# A nanobody against a bacterial Sel1 repeat protein

The surface this nanobody covers is a series of helices and connecting loops on its target, a bacterial Sel1 repeat family protein. The binder's CDR3 loop lies across helices bearing aromatic, aliphatic and charged side chains, while CDR2 meets an acidic, glycine-rich loop.

Target sequence: MTDMPTQLTTDFDAVLDRGDIAEARRQLAPQLARGWAEALFLSSSIPAGESDAEAEAHSVATLRQAAEKGYIPAIYALGLRLLTGDGVEQDVARAAVYFERASQAGYPSAMYEFGLALFHGKGVARDVPRAVYLIRASAQGGNEYAREFLLAHSLDVGT

Starting nanobody: QWQLVESGGGLVQAGGSLRLSCTASGFPMSIYSFGWYRQTAGNEREWVAFIRRSGKTNYADSVKGRFTISRDNAKNTVYLQMNSLKPEDTAVYYCATLRESPKSPDYYWGQGTPVTVSS

Computed backbone of the complex, before any changes:
């Protein structure tokens, strides 16, 4: 699977931040035509369809397609949607499965989320030693929430 | 620059009500879903309620039937109406939205508004 150049993704974020939906679509169209999984992932953030409900359904469908192509940030993002019920029926156990998959690929934010699930036994059997290990790995990978968690629990952050 | 600012917190007696507000600036709120989270000292933030772009809502079991999340896109504001408050609802309340950035999808958080429910 192929990621877009960092320069293009930085430009896309800036366009979205200013609310320029038409320009966001214009920037992604050629990348979607190339079949890049990252372009599919980014397109999940752009409203599509005639209604908010249609736009939401399109967003989730597009995100699932990127995750099916193995794009790790999309797998993690789908986990977040399942955790909160954002465009899908909430399912904490399925969220944990997606977080585990992305965590196994070394994604720091997923290590944190899966670590939390293990720490509290939410959607997965409680396993505090494994949770602390993953949260430490997440913090070492730059996740600030993992670092805050370790400090709040008087655990060594390793920096 | 994205900003989320919560307000409306305070001290309330058990059984009482509060309405929290979250005002967004620096981005188009209408294309994002929003959540309310709460945090007690020494713990991670826990999810409370979520509102989709479509206006559909989901709630944590602990608040279902007592809390109502809503949004007013024209005012760039998300609300949390909290009724039948209990001492265990005492926390700092944060609103957040998920930004699906290609580098790192992550939550953007406000500074929080403290809520204390006394018996």
């Amino acid at each position: 699977m192929t990621d877009m150049p960092t320069q293009l993704t930085t430009d896309f974020d800036a366009v979205l931040d200013r609310g320029d939906i038409a320009e966001a679509r214009r920037q992604l169209a050629p990348q979607l035509a190339r079949g890049w999984a990252e372009a599919l992932f980014l397109s999940s953030s752009i409203p599509a369809g005639e209604s908010d409900a249609e736009a939401e359904a399109h967003s989730v469908a597009t995100l699932r397609q990127a995750a099916e192509k193995g794009y790790i940030p999309a797998i993690y993002a789908l986990g977040l949607r399942l955790l909160t019920g954002d465009g899908v029926e909430q399912d904490v156990a399925r969220a944990a499965v997606y977080f585990e998959r992305a965590s196994q690929a070394g994604y720091p934010s997923a290590m944190y989320e899966f670590g939390l699930a293990l720490f509290h036994g939410k959607g997965v059997a409680r396993d505090v030693p494994r949770a602390v290990y993953l949260i430490r790995a997440s913090a070492q990978g730059g996740n600030e929430y993992a670092r805050e968690f370790l400090l709040a629990h008087s655990l060594d952050v390793g920096t | 620059q994205w900003q989320l600012v919560e307000s409306g917190g305070g001290l309330v007696q058990a059984g009482g009500s509060l309405r929290l507000s979250c005002t967004a600036s620096g981005f188009p709120m209408s294309i994002y879903s929003f959540g309310w989270y709460r945090q007690t000292a020494g713990n991670e933030r826990e999810w409370v309620a979520f509102i989709r772009r479509s206006g559909k809502t989901n709630y944590a079991d602990s608040v279902k039937g007592r809390f109502t999340i809503s949004r007013d896109n024209a005012k760039n504001t998300v609300y949390l109406q909290m009724n039948s408050l209990k001492p265990e609802d005492t926390a700092v309340y944060y609103c957040a939205t998920l930004r699906e950035s290609p580098k790192s999808p992550d939550y953007y958080w406000g500074q929080g508004t403290p809520v204390t429910v006394s018996s």

Numbering is sequential along each chain and follows no antibody scheme. All structures and outcomes here are computed, and none has been checked by experiment. Each mutant is compared with the parent sequence, the best design up to that point.

## CDR3 along the helices

Ser104Tyr replaces a CDR3 serine that has no lasting contact with the target. Predicted affinity rises, and the substitution enters the parent sequence. The tyrosine only grazes target Asp13, but binder Asp106 now rests against target Tyr76, so the benefit may come indirectly from how the loop sits.

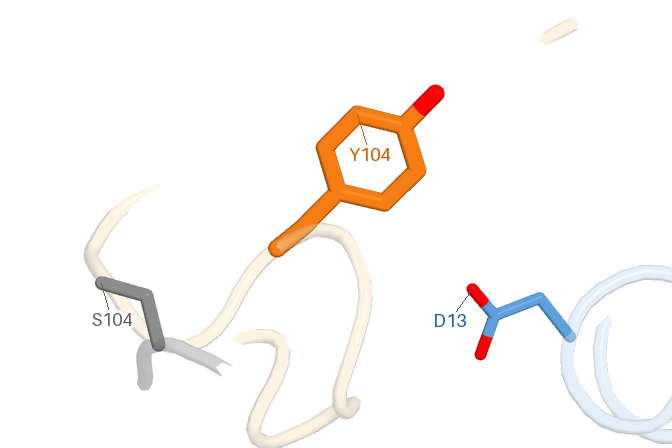
Ser104Tyr near target Asp13, with the old side chain in gray, the new one in orange and target residues in blue. Throughout, dashed lines are the polar contacts of just the one model drawn; the text counts only contacts that most of the models share.

Asp106Ile changes that aspartate, which also hydrogen-bonds to target Tyr76 and Ser109. The mutant comes out far behind in the prediction and is dropped. It has no reliable placement on the target, plausibly because isoleucine's side chain cannot make either hydrogen bond.

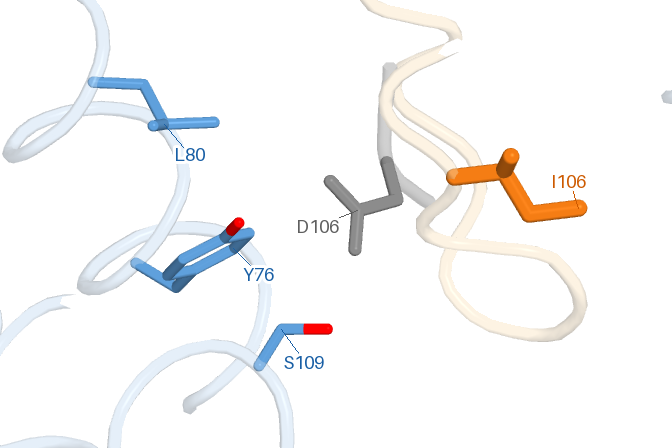
Asp106Ile with target Tyr76, Leu80 and Ser109.

The binder's Tyr107 lies against target Leu80, and Tyr107Ile trades its ring for a branched side chain. The modelled interaction gets much weaker, so tyrosine stays. No dependable complex emerges, but the result suggests that hydrophobicity cannot stand in for a ring's shape and reach.

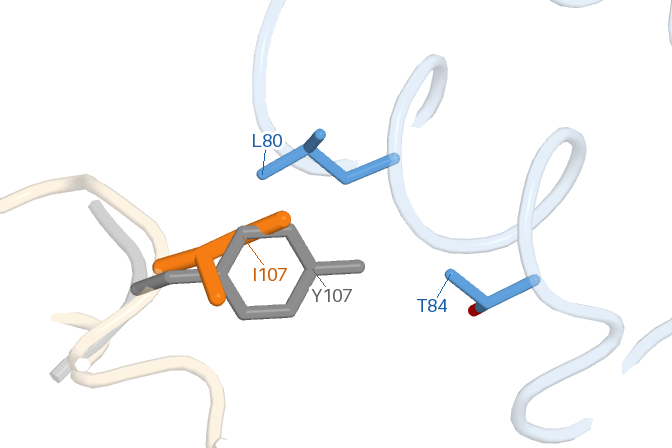
Tyr107Ile beside target Leu80 and Thr84.

## CDR2 and CDR1 beside acidic residues

Arg52Lys alters a CDR2 arginine that forms a salt bridge with target Glu56, touches Gly87 and hydrogen-bonds to the backbone of Gly85 and Val88. Predicted affinity falls sharply, and arginine is retained. The mutant's position is uncertain. Lysine keeps the charge but probably cannot engage several partners as arginine's broad guanidinium group does.

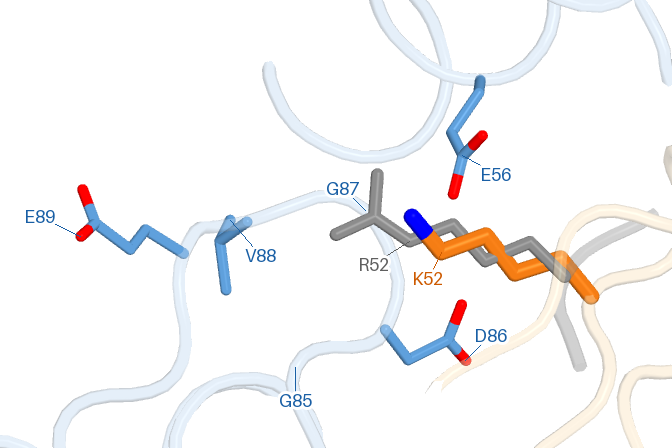
Arg52Lys with target Glu56 and the loop from Gly85 to Glu89.

In CDR1, Phe27Lys puts a positive charge where phenylalanine just brushes target Asp17. This mutant lands well behind in the prediction and is discarded. It has no clear docked arrangement, and so light an original contact does not explain the loss.

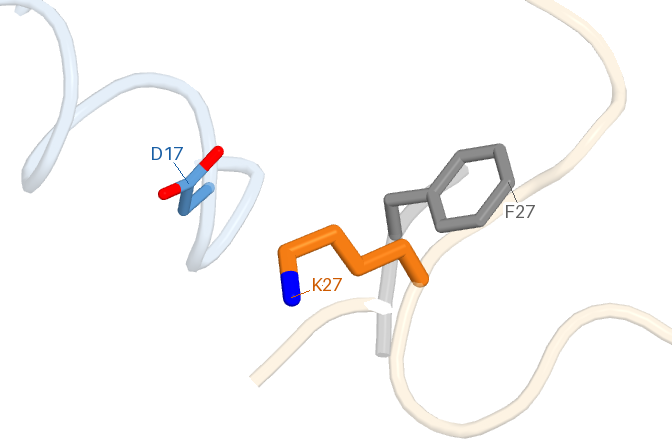
Phe27Lys next to target Asp17.

Phe27Glu gives the same position, at the fringe of target Asp17, a negative charge. Again the modelled interaction is far weaker, with no trustworthy pose, and the parent sequence stands. Since both charges fare poorly, the phenylalanine may be supporting the fold of CDR1 itself.

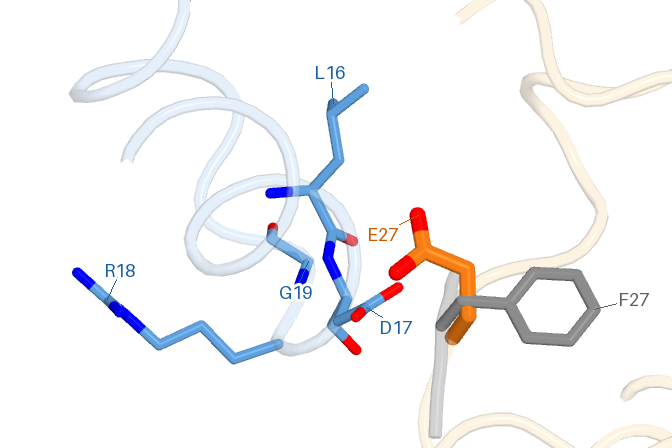
Phe27Glu alongside target Leu16, Asp17, Arg18 and Gly19.

## The patch around target Leu80 and Phe41

Tyr107Phe removes the hydroxyl from the binder ring that contacts target Leu80. The mutant comes out ahead in the prediction and becomes the parent sequence. Phenylalanine keeps that contact and adds target Thr84, although binder Glu44 stops packing against target His120. A purely nonpolar ring seems to suit this patch.

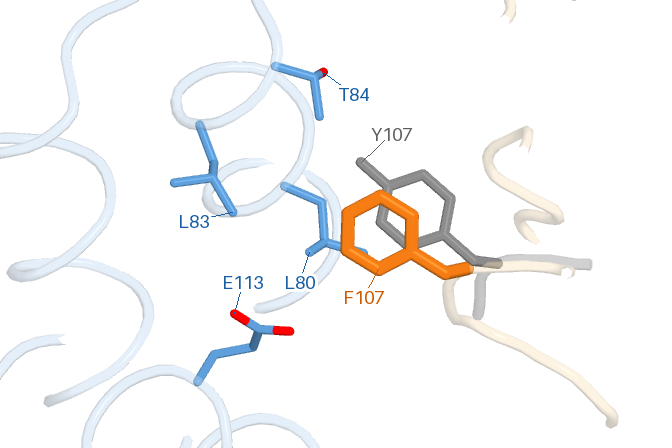
Tyr107Phe among target Leu80, Leu83, Thr84 and Glu113.

Pro105Ala replaces a CDR3 proline that sits against target Pro73. Predicted affinity rises substantially, and alanine is carried forward. It nestles against target Phe41 and Ala77, and its backbone hydrogen-bonds to the target's Tyr107. The backbone of binder Lys103 gains bonds to target Glu38 and Tyr71, and binder Phe107 reaches target Leu83, while binder Glu100 loses a backbone bond to target Ser45. Removing proline's ring frees the backbone, which likely lets the loop settle more closely.

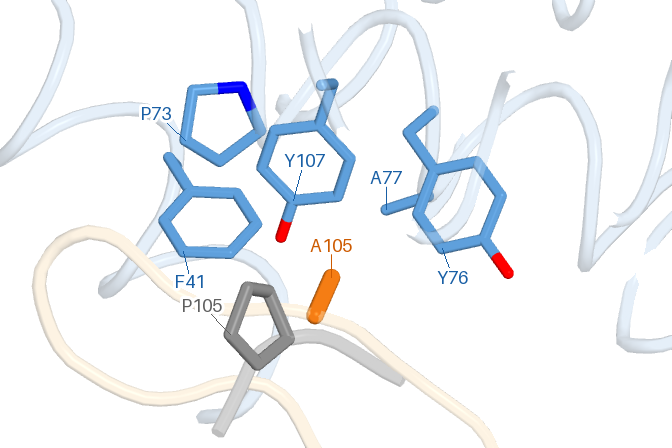
Pro105Ala with target Phe41, Pro73, Tyr76, Ala77 and Tyr107.

## The glycine-rich loop and neighboring helices

Arg52Ile puts a hydrocarbon in place of the binder arginine linking target Glu56 to the glycine-rich loop. The modelled interaction gets weaker, and the substitution is left out. Isoleucine touches only target Asp86, and binder Ser54 loses its hydrogen bond to target Glu56. The missing polar network is the likely cost, though the contacts do not explain why lysine fares worse in its own comparison.

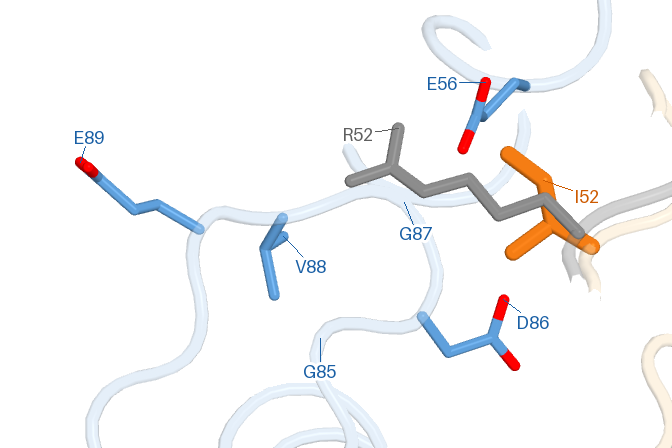
Arg52Ile facing target Glu56 and residues Gly85 to Glu89.

Ala105Trp introduces a large ring system where the binder's alanine meets target Phe41, Ala77 and Tyr107. Predicted affinity drops steeply, so alanine remains. The mutant cannot be placed with confidence, perhaps because tryptophan has too little room.

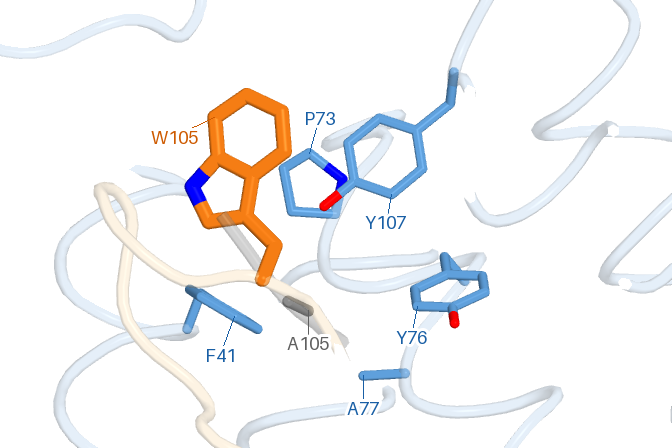
Ala105Trp with target Phe41, Ala77 and Tyr107.

In CDR2, Phe50Arg replaces a ring spread over target Thr84, Gly85 and Asp86. The prediction puts this mutant far behind, and it is set aside. Arginine hydrogen-bonds to Thr84 and contacts Asp86, but binder Arg52 and Ser54 lose their bonds to target Val88 and Glu56, respectively. The new side chain appears to unsettle its neighbors.

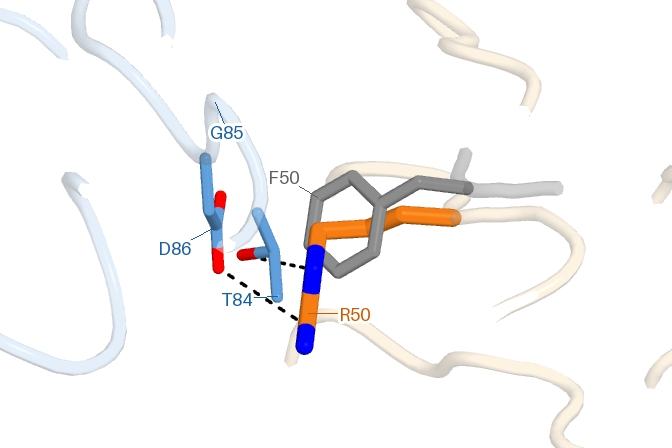
Phe50Arg over target Thr84, Gly85 and Asp86.

Ala105Met offers a long, flexible side chain at the binder position facing target Phe41 and Ala77. The modelled interaction weakens greatly, leaving the parent sequence unchanged. Methionine keeps both contacts and adds target Tyr76, yet the backbone bond to target Tyr107 disappears, as do bonds from binder Glu100 to target Ser44 and binder Lys103 to target Glu38. Extra bulk probably displaces the loop.

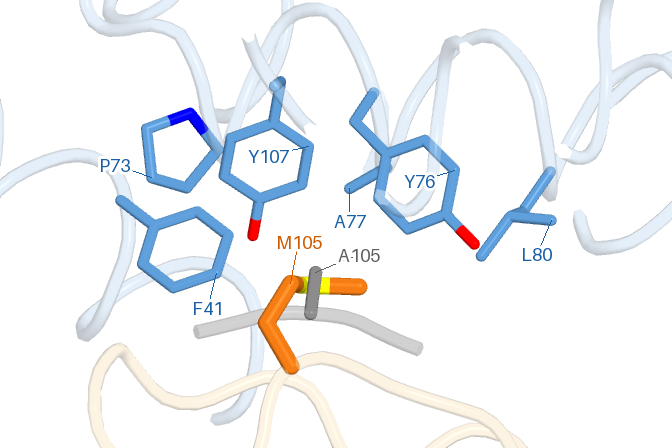
Ala105Met amid target Phe41, Tyr76, Ala77 and Tyr107.

Phe50Lys swaps the binder ring covering target Thr84, Gly85 and Asp86 for a flexible amine. Predicted affinity falls a long way, and phenylalanine is kept. Lysine forms a salt bridge with Asp86, but binder Arg52, Ser54 and Asn58 each lose a hydrogen bond to the target. As with arginine, pairing with this acidic loop seems to matter less than keeping CDR2 in position.

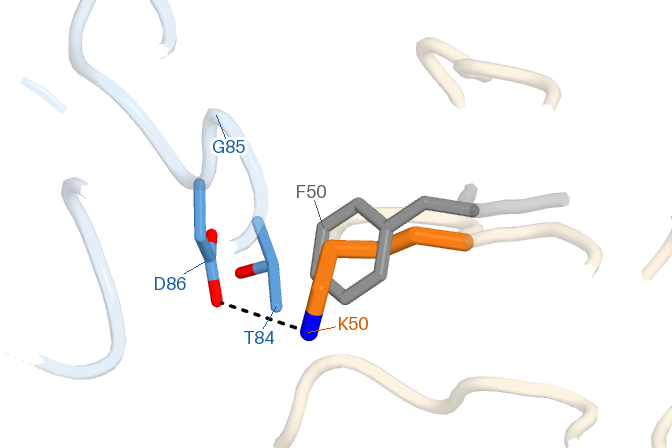
Phe50Lys against target Thr84, Gly85 and Asp86.

## The polar contacts of CDR3

Lys103Trp changes a binder lysine that forms a salt bridge with target Glu38 and uses its backbone to bond to Glu38 and Tyr71. A much weaker modelled interaction rules the mutant out. Tryptophan leans on target Thr9 and makes none of those links, which suggests that the new packing is poor compensation.

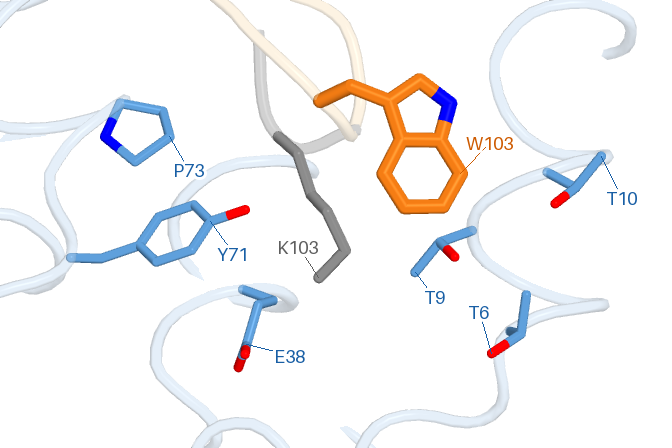
Lys103Trp with target Thr9, Glu38 and Tyr71.

Asp106Leu places a similarly shaped, nonpolar side chain where the binder's aspartate bonds to target Tyr76 and Ser109. It trails the parent sequence by a wide margin in the prediction and is not adopted. Leucine only skims both residues, pointing again to the lost hydrogen bonds.

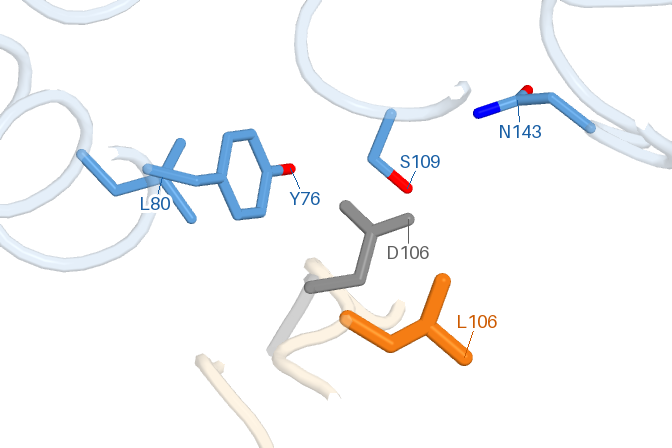
Asp106Leu near target Tyr76, Leu80, Ser109 and Asn143.

Asp106Asn turns that same partner of target Tyr76 and Ser109 into a neutral amide. Predicted affinity falls heavily, and aspartate stays. The bound arrangement is unresolved. Asparagine can still form hydrogen bonds, so the site may need the charged carboxylate, whose two oxygens are both strong acceptors.

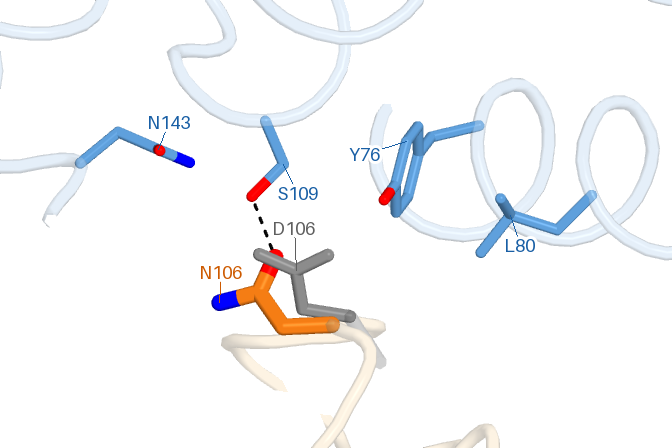
Asp106Asn with target Tyr76, Leu80, Ser109 and Asn143.

## The whole interface

The best design combines Ser104Tyr, Pro105Ala and Tyr107Phe. It comes out far ahead of the starting nanobody in the prediction, with a confidently modelled interface.

Final sequence: QWQLVESGGGLVQAGGSLRLSCTASGFPMSIYSFGWYRQTAGNEREWVAFIRRSGKTNYADSVKGRFTISRDNAKNTVYLQMNSLKPEDTAVYYCATLRESPKYADFYWGQGTPVTVSS

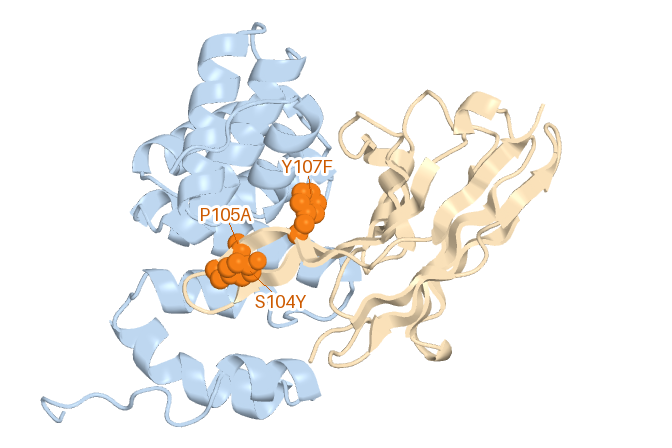
The final complex, with the target in pale blue, the binder in pale orange and the Ser104Tyr, Pro105Ala and Tyr107Phe side chains as orange spheres.

The predictions favor a CDR3 that fits closely against the helices: a small alanine at 105 facing target Phe41 and Ala77, and a nonpolar aromatic ring at 107 over target Leu80, Leu83 and Thr84. They also favor binder Lys103 paired with target Glu38, binder Asp106 bonded to target Tyr76 and Ser109, and tyrosine over serine at 104. Binder Glu100 forms a salt bridge with target Arg81, though no mutant tests it.

In CDR2, the preferred residues are phenylalanine at 50, lying on the glycine-rich loop, and arginine at 52, joining that loop to target Glu56. The predicted liabilities in the binder are bulk at 105 or in place of Lys103, charge at 27, positive charge at 50, and loss of the guanidinium at 52, the carboxylate at 106 or the ring at 107.